Reading an antibody interface on an Hfq-related domain from Nostocales

The surface covered here is a mixed patch: a short stretch of helix, the loop after it, and strands that bring together greasy side chains, polar ones and an exposed arginine. The target is an Hfq-related domain-containing protein from Nostocales, and the binder is an antibody Fv, with one heavy and one light variable domain. Everything that follows, structures and outcomes alike, was computed by a prediction model, and none of it has been tested at the bench.

Target: MHSSPPKTLTEFDTSLPSIRQVQNLIKNTATVDFKLMTGDLVTGRIIWQDPHCVCIVDENSQQTTIWKQAIAYIKPKI
Starting design: VH: EVHLLESGGNLVQPGGSLRLSCAASGFTIRKSAMSWVRQAPGKGLEWVSGVLAKKKKTDYADAVKGRFTITRDNSKNTLYLQMNSLRAEDTAIYYCAKERSLLVPSQFDSWGQGTLVTVSS VL: DIQMTQSPSSLSASVGDRVTITCQASQDLYYLLAWYQQKPGKAPELRIYDARKLQTGVPSRFSGSGSGTDFTFTISSLQPEDIATYYCQQAYNPRLTFGPGTKVDIK

In silico complex, binder last:
């Protein structure tokens, strides 16, 4: 399977469908519901992502950084 | 249809006070973030103060902090700006503005026509 | 506070010309930027929100692009009714700030 790490490869692989989905949500400035592993529901527009996190801005203009491992699922709102 | 109508602009001496009103129709003011934005004659736009949707969290530009107070009267669907200790540099047209939506806050898609405040001796 | 600049401060162009206005922020706004048009003697009107999205009812000749600290507002074919001053406004920091404006005239 994996034979050796590439020299320039990072954990942030833009070929992954999940990464591209988030990229598209950012590009479209879509509002997204995030169900957290805590059971909380957080709603906002994603303004950036990195390998470990997404950051959202909510209806109160508050920014919340969510660690991706804490997300159970996401649902874009229409 | 959303409409905003400012009133209360007047000529006032330095050190005086005014209260501006912004009567809103076509939406519930409680459910929207609102702001006051001013424009001195021949100058650009300057954000003055804002209040968030539903919550009473407010914020102010440094130039007016401590002198101006933004309030919302949900029963009258009206936004107010109480202006105290007025200075010559407060001379401007004052606009009230409504955020586009809860999902696009602090970007204003509805503006009143403005009310002129003149502060001079 | 986030400082906003615009370039050029003014311009004159012919009807039908492509007009480009730029806006720069002192820090990363991501896409949290609006563009307003203000015609003489009138209140500002929202043209572009979230840097790139066209406000309802705004003609398709208007567009916005960019993210981060550098943003562009474009009128693809200038019309006489587009004579106005154009302002960018950051919506990232709760203490909102506007650019100084770009005055657009017809030759």
């Amino acid at each position: 399977m994996h034979s050796s790490p590439p020299k320039t490869l990072t954990e942030f692989d833009t070929s992954l469908p999940s990464i591209r989905q988030v990229q598209n949500l950012i590009k479209n400035t879509a509002t997204v519901d995030f169900k957290l592993m805590t059971g909380d529901l957080v709603t906002g527009r994603i303004i950036w992502q990195d390998p470990h996190c997404v950051c959202i801005v909510d209806e109160n203009s508050q920014q919340t950084t969510i660690w991706k491992q804490a997300i159970a699922y996401i649902k874009p709102k229409i | 249809e959303v409409h905003l109508l400012e009133s209360g602009g007047n000529l006032v001496q330095p050190g005086g006070s005014l209260r501006l009103s912004c009567a809103a129709s076509g939406f519930t003011i409680r459910k929207s973030a609102m702001s006051w934005v001013r424009q001195a004659p021949g100058k650009g736009l300057e954000w003055v103060s804002g209040v968030l949707a539903k919550k009473k969290k407010t914020d102010y530009a440094d130039a007016v902090k401590g002198r101006f107070t933004i309030t919302r009267d949900n029963s009258k669907n009206t936004l107010y700006l109480q202006m105290n200790s007025l200075r010559a540099e407060d001379t401007a047209i004052y606009y009230c503005a409504k955020e586009r939506s809860l999902l696009v806050p602090s970007q204003f898609d509805s503006w009143g026509q403005g009310t002129l405040v003149t502060v001079s001796s | 506070d986030i400082q906003m600049t615009q370039s050029p401060s003014s311009l004159s162009a012919s009807v039908g010309d492509r007009v480009t206005i730029t806006c720069q922020a002192s820090q990363d706004l991501y896409y949290l930027l609006a563009w307003y048009q203000q015609k003489p003697g009138k209140a500002p009107e929202l043209r572009i929100y979230d840097a790139r999205k066209l406000q309802t009812g705004v003609p398709s000749r208007f567009s916005g692009s960019g993210s981060g600290t550098d943003f562009t507002f474009t009128i693809s074919s200038l019309q006489p009714e587009d004579i106005a001053t154009y302002y960018c406004q950051q919506a990232y920091n709760p203490r909102l700030t506007f650019g100084p404006g770009t005055k657009v005239d017809i030759k």

Residues are numbered straight along each chain as shown, not by an antibody scheme. In the starting model, the light chain's first loop laid Y30, Y31 and L32 over target I47, with Y30 also on W48 and Y31 reaching I26, T29 and I46. Its second loop placed D50 against T29 and R45, while R52 and K53 hydrogen-bonded to the backbone of K27 and N28. Light Y92 met Q63. On the heavy side, L52 sat on N60, L103 on T31, and S106 hydrogen-bonded to S61. Each mutant below was built on the baseline, meaning the best design so far.

The first mutant carried L to T at position 52 of the heavy chain, in the second loop, where the leucine packed against target N60. Computed binding went down, and the baseline stayed. The model gave no dependable placement for the threonine. A likely reason is that threonine is smaller and more polar, so it offers less greasy surface for packing.

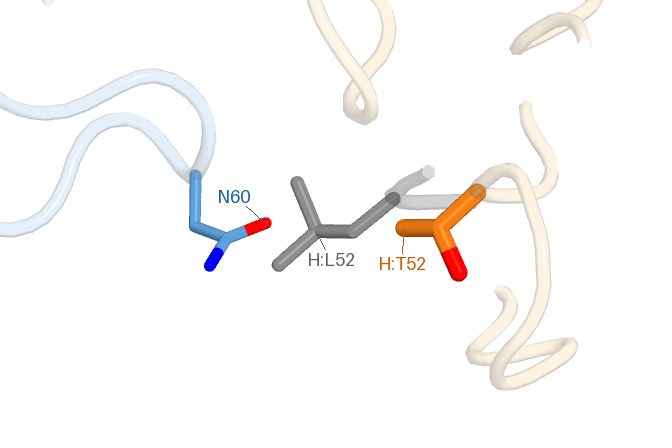
Heavy L to T at position 52, old side chain gray and new one orange, beside target N60 in blue. In every panel, a dashed line is a polar contact in that particular model; the text goes by what most predictions agree on, which may be fewer bonds.

Next came Y to W at position 31 of the light chain. The tyrosine packed on target I26, T29, I46 and I47, and its side chain hydrogen-bonded to the backbone of I46. The mutant was predicted to bind far more weakly, so the baseline held. No trustworthy contacts could be read for the tryptophan. It keeps an aromatic ring but is bulkier and lacks tyrosine's hydroxyl, which probably cost it that hydrogen bond.

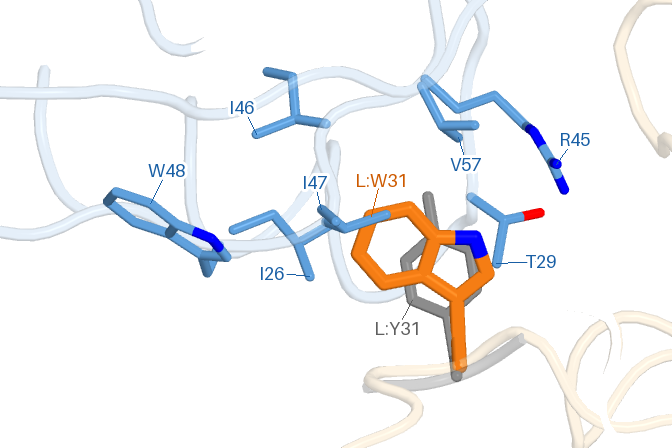
Light Y to W at position 31, laid onto the earlier design's pose, with target I26, T29, R45, I46, I47, W48 and V57.

The following mutant joined two edits in the light chain's third loop: Y to A at position 92 and N to T at position 93. Y92 packed on target Q63 and hydrogen-bonded to it; N93 had no steady contact. Computed binding went up, and this mutant became the baseline. A92 now only grazed Q63, and T93 still held nothing firmly. Elsewhere, heavy P105 came to pack on E59, and light L32 added V57. Those new contacts may have outweighed the lost tyrosine, but the two edits can't be separated.

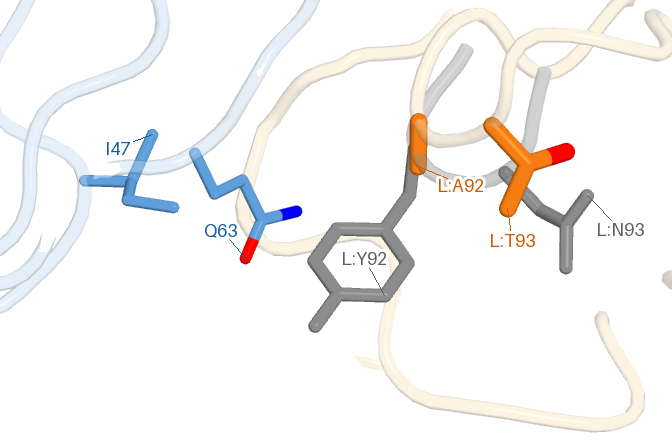
Light Y to A at position 92 and N to T at position 93, with target I47 and Q63.

Light position 31 was edited again, this time Y to R. In the new baseline, Y31 packed on target T29, R45, I46 and I47 and kept its hydrogen bond to the backbone of I46. The result was a large predicted loss, and the edit was dropped. The arginine had no reliable pose. Its positive charge would sit poorly near target R45, and the aromatic ring was gone.

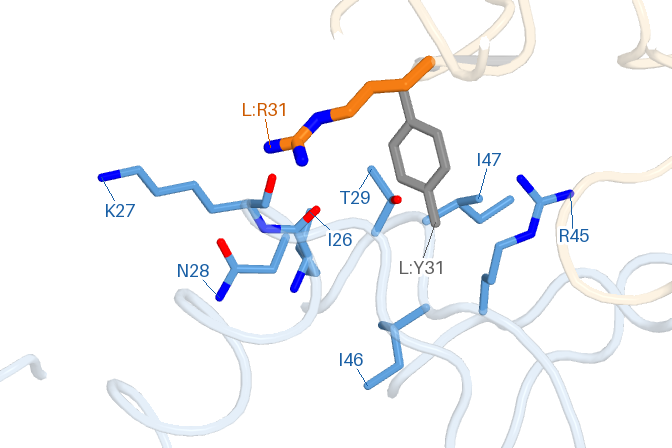
Light Y to R at position 31, laid onto the earlier design's pose, with target I26, K27, N28, T29, R45, I46 and I47.

Then D to T at position 50, in the light chain's second loop. The aspartate packed on and hydrogen-bonded to target T29, and formed a salt bridge with R45. This edit was predicted to diminish binding severely, and the baseline was kept. The threonine could not be placed with confidence. It has no charge, so it can't replace the salt bridge, which is the likeliest source of the loss.

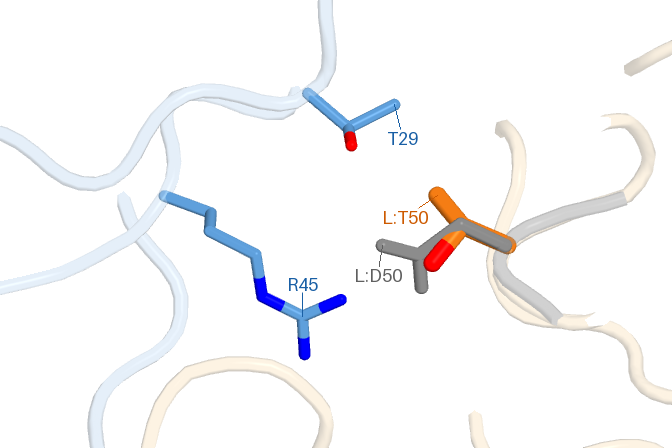
Light D to T at position 50, laid onto the earlier design's pose, with target T29 and R45.

A double mutant took Y to G at position 31 and D to N at position 50, both in the light chain. The old residues were the tyrosine over T29, R45, I46 and I47 and the aspartate paired with R45. Computed binding went down sharply, and neither edit was carried forward. Neither new residue had a dependable pose. Glycine brings no side chain and asparagine no charge, so both anchors were probably weakened, though their shares are unknown.

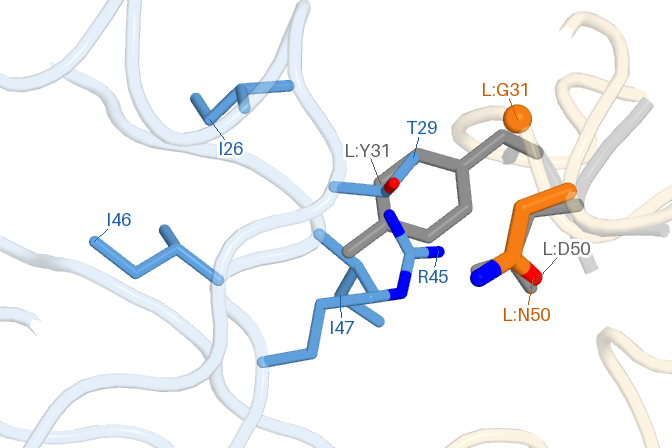
Light Y to G at position 31 and D to N at position 50, with target I26, T29, R45, I46 and I47.

Two heavy-chain edits came together next: K to Y at position 55, where the lysine packed on target N60, and P to R at position 105, where the proline packed on E59. The mutant was predicted to bind much more weakly, leaving the baseline as it was. No contacts could be trusted for either new residue. An arginine near E59 might have been expected to help, so the contacts leave this result unexplained.

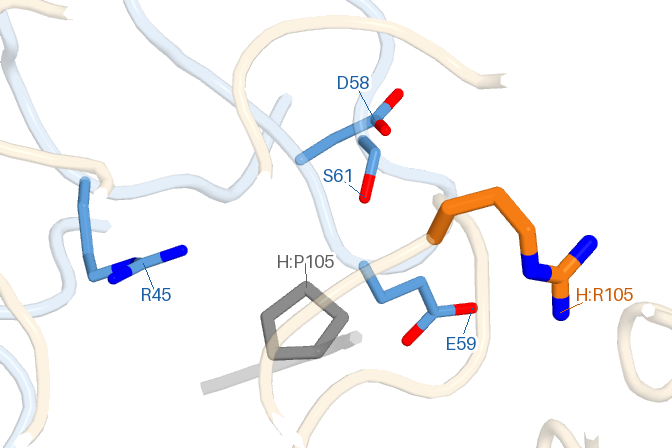
Heavy P to R at position 105, laid onto the earlier design's pose, with target R45, D58, E59 and S61.

In the heavy chain's third loop, L was changed to V at position 103. The leucine packed on target T31, and its backbone hydrogen-bonded to R45. Computed binding was essentially level, and the baseline did not change. Valine made the same two contacts. Since one is a backbone bond and both side chains are nonpolar, the small loss of size apparently mattered little.

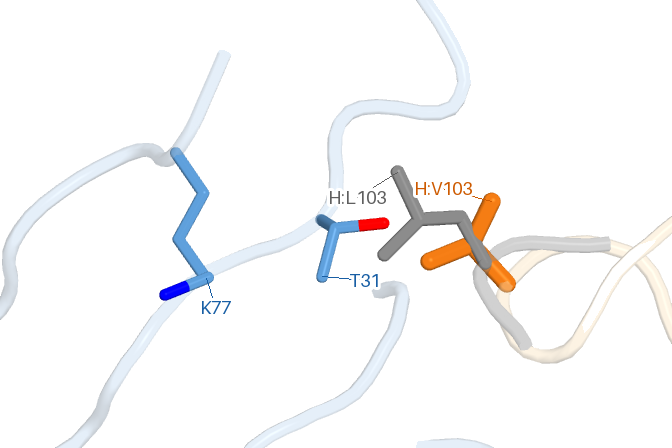
Heavy L to V at position 103, with target T31 and K77.

Another pair changed the light chain's first loop: Y to T at position 30 and L to V at position 32. Y30 packed on target I47 and W48, L32 on I47 and V57. There was a large predicted loss, and the baseline remained. The model was unsure where both new side chains went. Threonine has no aromatic ring and valine is smaller than leucine, so this greasy patch was probably less well covered.

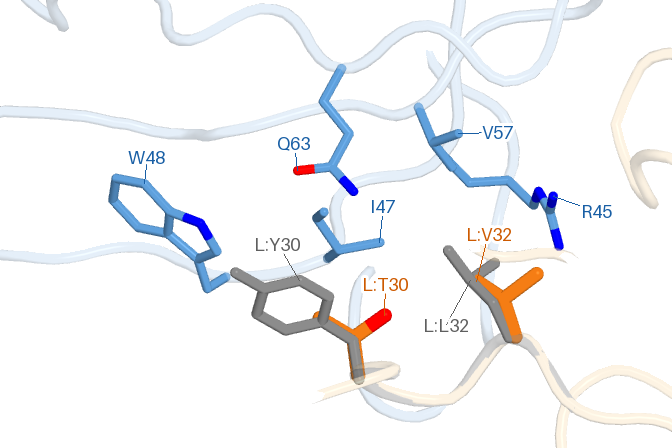
Light Y to T at position 30 and L to V at position 32, laid onto the earlier design's pose, with target R45, I47, W48, V57 and Q63.

A triple mutant combined V to M at heavy position 104 with Y to L at position 30 and Y to D at position 31 of the light chain. V104 only brushed target R45; the two tyrosines covered I47 and W48, and T29, R45, I46 and I47. The mutant was predicted to bind far more weakly and was set aside. None of the three had a readable pose. Losing two aromatic rings at once is a plausible cause, but the edits were not tested apart.

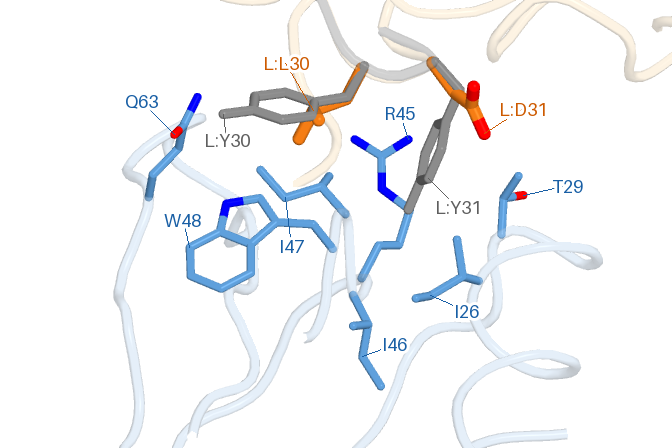
Light Y to D at position 31 and Y to L at position 30, laid onto the earlier design's pose, with target I26, T29, R45, I46, I47, W48 and Q63.

Heavy position 103 came up once more, now L to T, with the leucine still packed on target T31 and its backbone bonded to R45. The edit was predicted to boost binding, and the mutant became the baseline. Threonine showed the same contacts as leucine, so they don't explain the gain.

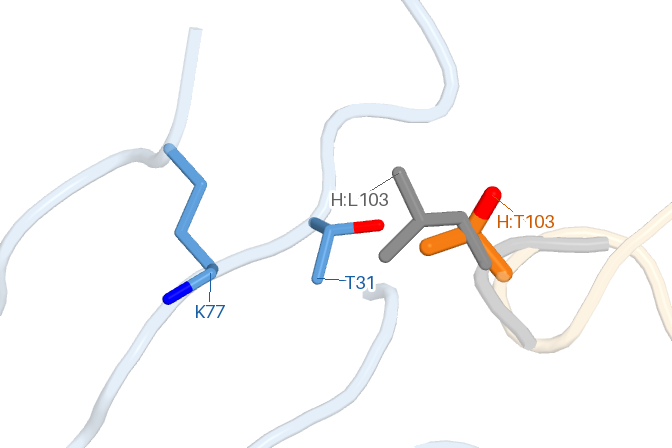
Heavy L to T at position 103, with target T31 and K77.

Three light-chain edits followed: Y to W at position 30, D to F at position 50 and K to H at position 53. Y30 lay on target I47 and W48, D50 paired with R45 and held T29, and K53 packed on T29 while hydrogen-bonding to it and to the backbone of N28. Computed binding fell steeply, and the baseline stood. No new contact was dependable. Phenylalanine can't make the salt bridge to R45, which probably contributed, though the other edits may have too.

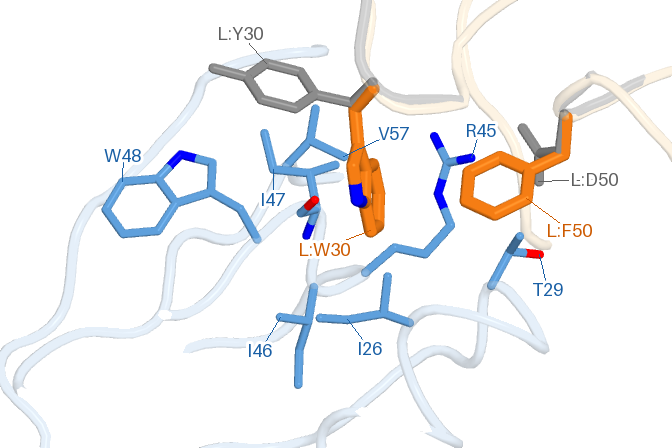
Light Y to W at position 30 and D to F at position 50, laid onto the earlier design's pose, with target I26, T29, R45, I46, I47, W48 and V57.

The next mutant paired L to A at position 32 with D to L at position 50, again in the light chain. L32 packed on target I47 and V57; D50 held T29 and R45. Binding was predicted to be far weaker, and both edits were discarded. Neither residue was placed reliably. Alanine covers less greasy surface and leucine carries no charge, so either change could have hurt.

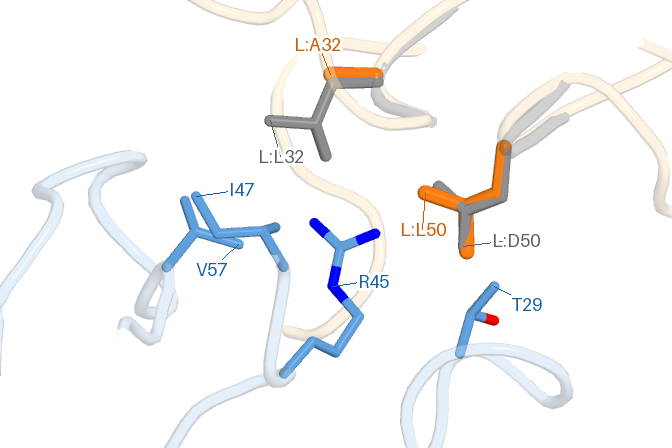
Light D to L at position 50 and L to A at position 32, laid onto the earlier design's pose, with target T29, R45, I47 and V57.

Heavy S to G at position 106 was then combined with light R to K at position 95. S106 was by now only loosely near target S61, and R95 had no steady contact. Even so, a large predicted loss followed, and the baseline was retained. The model offered no firm pose for either, and such faint contacts don't account for a drop of that size.

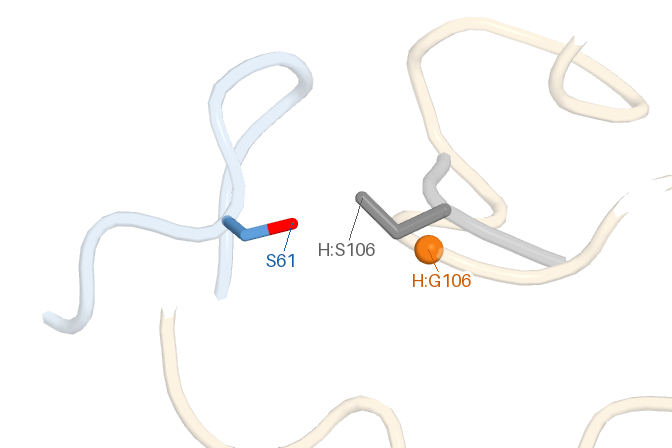
Heavy S to G at position 106, laid onto the earlier design's pose, with target S61.

Another triple mutant had A to R at position 33 and P to G at position 105 in the heavy chain, and A to V at position 91 in the light. A33 touched nothing steadily, P105 packed on target E59, and A91 was just within reach of S61. Computed binding went up, and this mutant became the baseline. The whole pose shifted. R33 packed on N60 and hydrogen-bonded to S61, V91 bonded to S61 through its backbone, and G105 had no steady contact. Heavy A53 gained E59, and L102 gained T31 and D58, while K55 and T103 lost their contacts. The longer, polar arginine probably helped, but the edits came as a set.

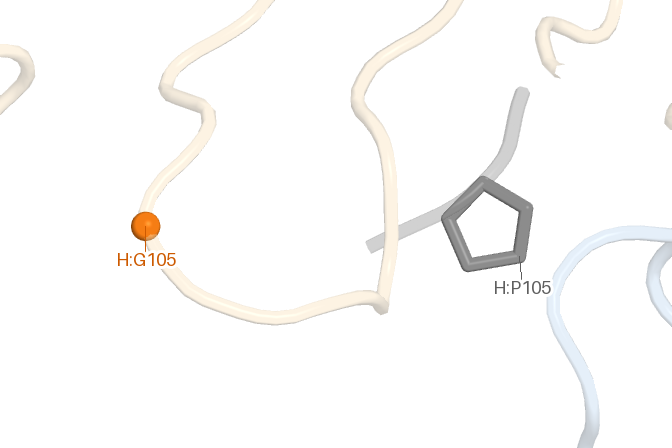
Heavy P to G at position 105, with the old binder laid onto the new pose and no target residue close enough to be drawn.

Heavy L to V at position 52 was joined with light P to R at position 94. L52 packed on target N60, and P94 lay loosely near N60, S61 and Q62. Computed binding hardly moved, and the baseline was kept. V52 still packed on N60, and R94 stayed as loose as the proline. Light T93 gained a backbone hydrogen bond to S61, while heavy L102 lost its contacts with T31, D58 and E59. Valine is nonpolar like leucine, which may be why that packing survived.

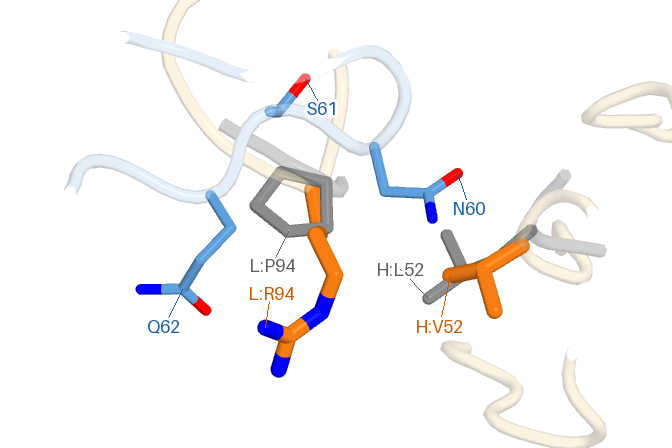
Light P to R at position 94 and heavy L to V at position 52, with target N60, S61 and Q62.

The best design overall was therefore the triple mutant with R33, G105 and V91, which also carried T103 in the heavy chain and A92 and T93 in the light. It is predicted to bind far more tightly than the starting design, and its interface was modelled with moderate confidence.

Final design: VH: EVHLLESGGNLVQPGGSLRLSCAASGFTIRKSRMSWVRQAPGKGLEWVSGVLAKKKKTDYADAVKGRFTITRDNSKNTLYLQMNSLRAEDTAIYYCAKERSLTVGSQFDSWGQGTLVTVSS VL: DIQMTQSPSSLSASVGDRVTITCQASQDLYYLLAWYQQKPGKAPELRIYDARKLQTGVPSRFSGSGSGTDFTFTISSLQPEDIATYYCQQVATPRLTFGPGTKVDIK

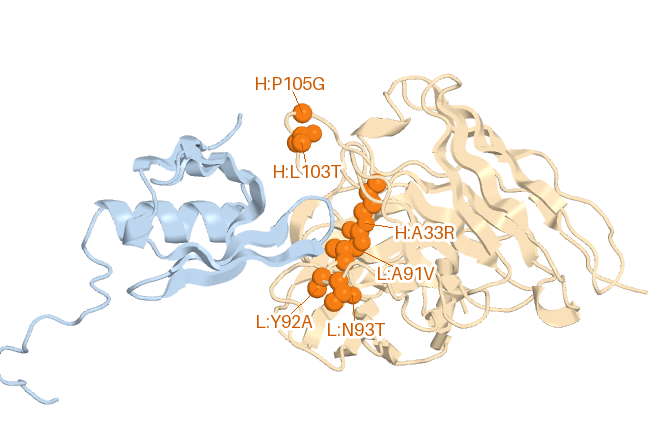
The whole final complex, target pale blue and binder pale orange, with the side chains that differ from the start as orange spheres.

What, then, do the predictions favor against this target? Above all, a light chain that keeps Y31 and D50. Position 31 wants tyrosine, with both its ring and its hydroxyl: tryptophan and arginine each failed there alone in the model. Position 50 wants a negative charge facing target R45; threonine failed alone, and every other uncharged replacement sat in a losing mutant. Y30 and L32 seem to want an aromatic and a full-sized greasy side chain over I47, W48 and V57, though they were only ever changed in company. R52 and K53 reach the backbone of K27 and N28 and are best left alone, on thinner evidence.

On the heavy chain, position 52 favors a nonpolar side chain against N60: threonine lost, while valine held level alongside another edit. Position 33 may suit a long polar residue that reaches N60 and S61, and L102 is worth keeping for its contacts with T31, R45, D58 and E59. Position 103 tolerates change, with threonine favored. The large tyrosine at light position 92 looks dispensable, at least with T93 beside it. Avoid removing the charge at light position 50, adding positive charge next to R45, or trimming the light chain's first loop. Heavy positions 55, 105 and 106 remain open, because their edits were never tested alone.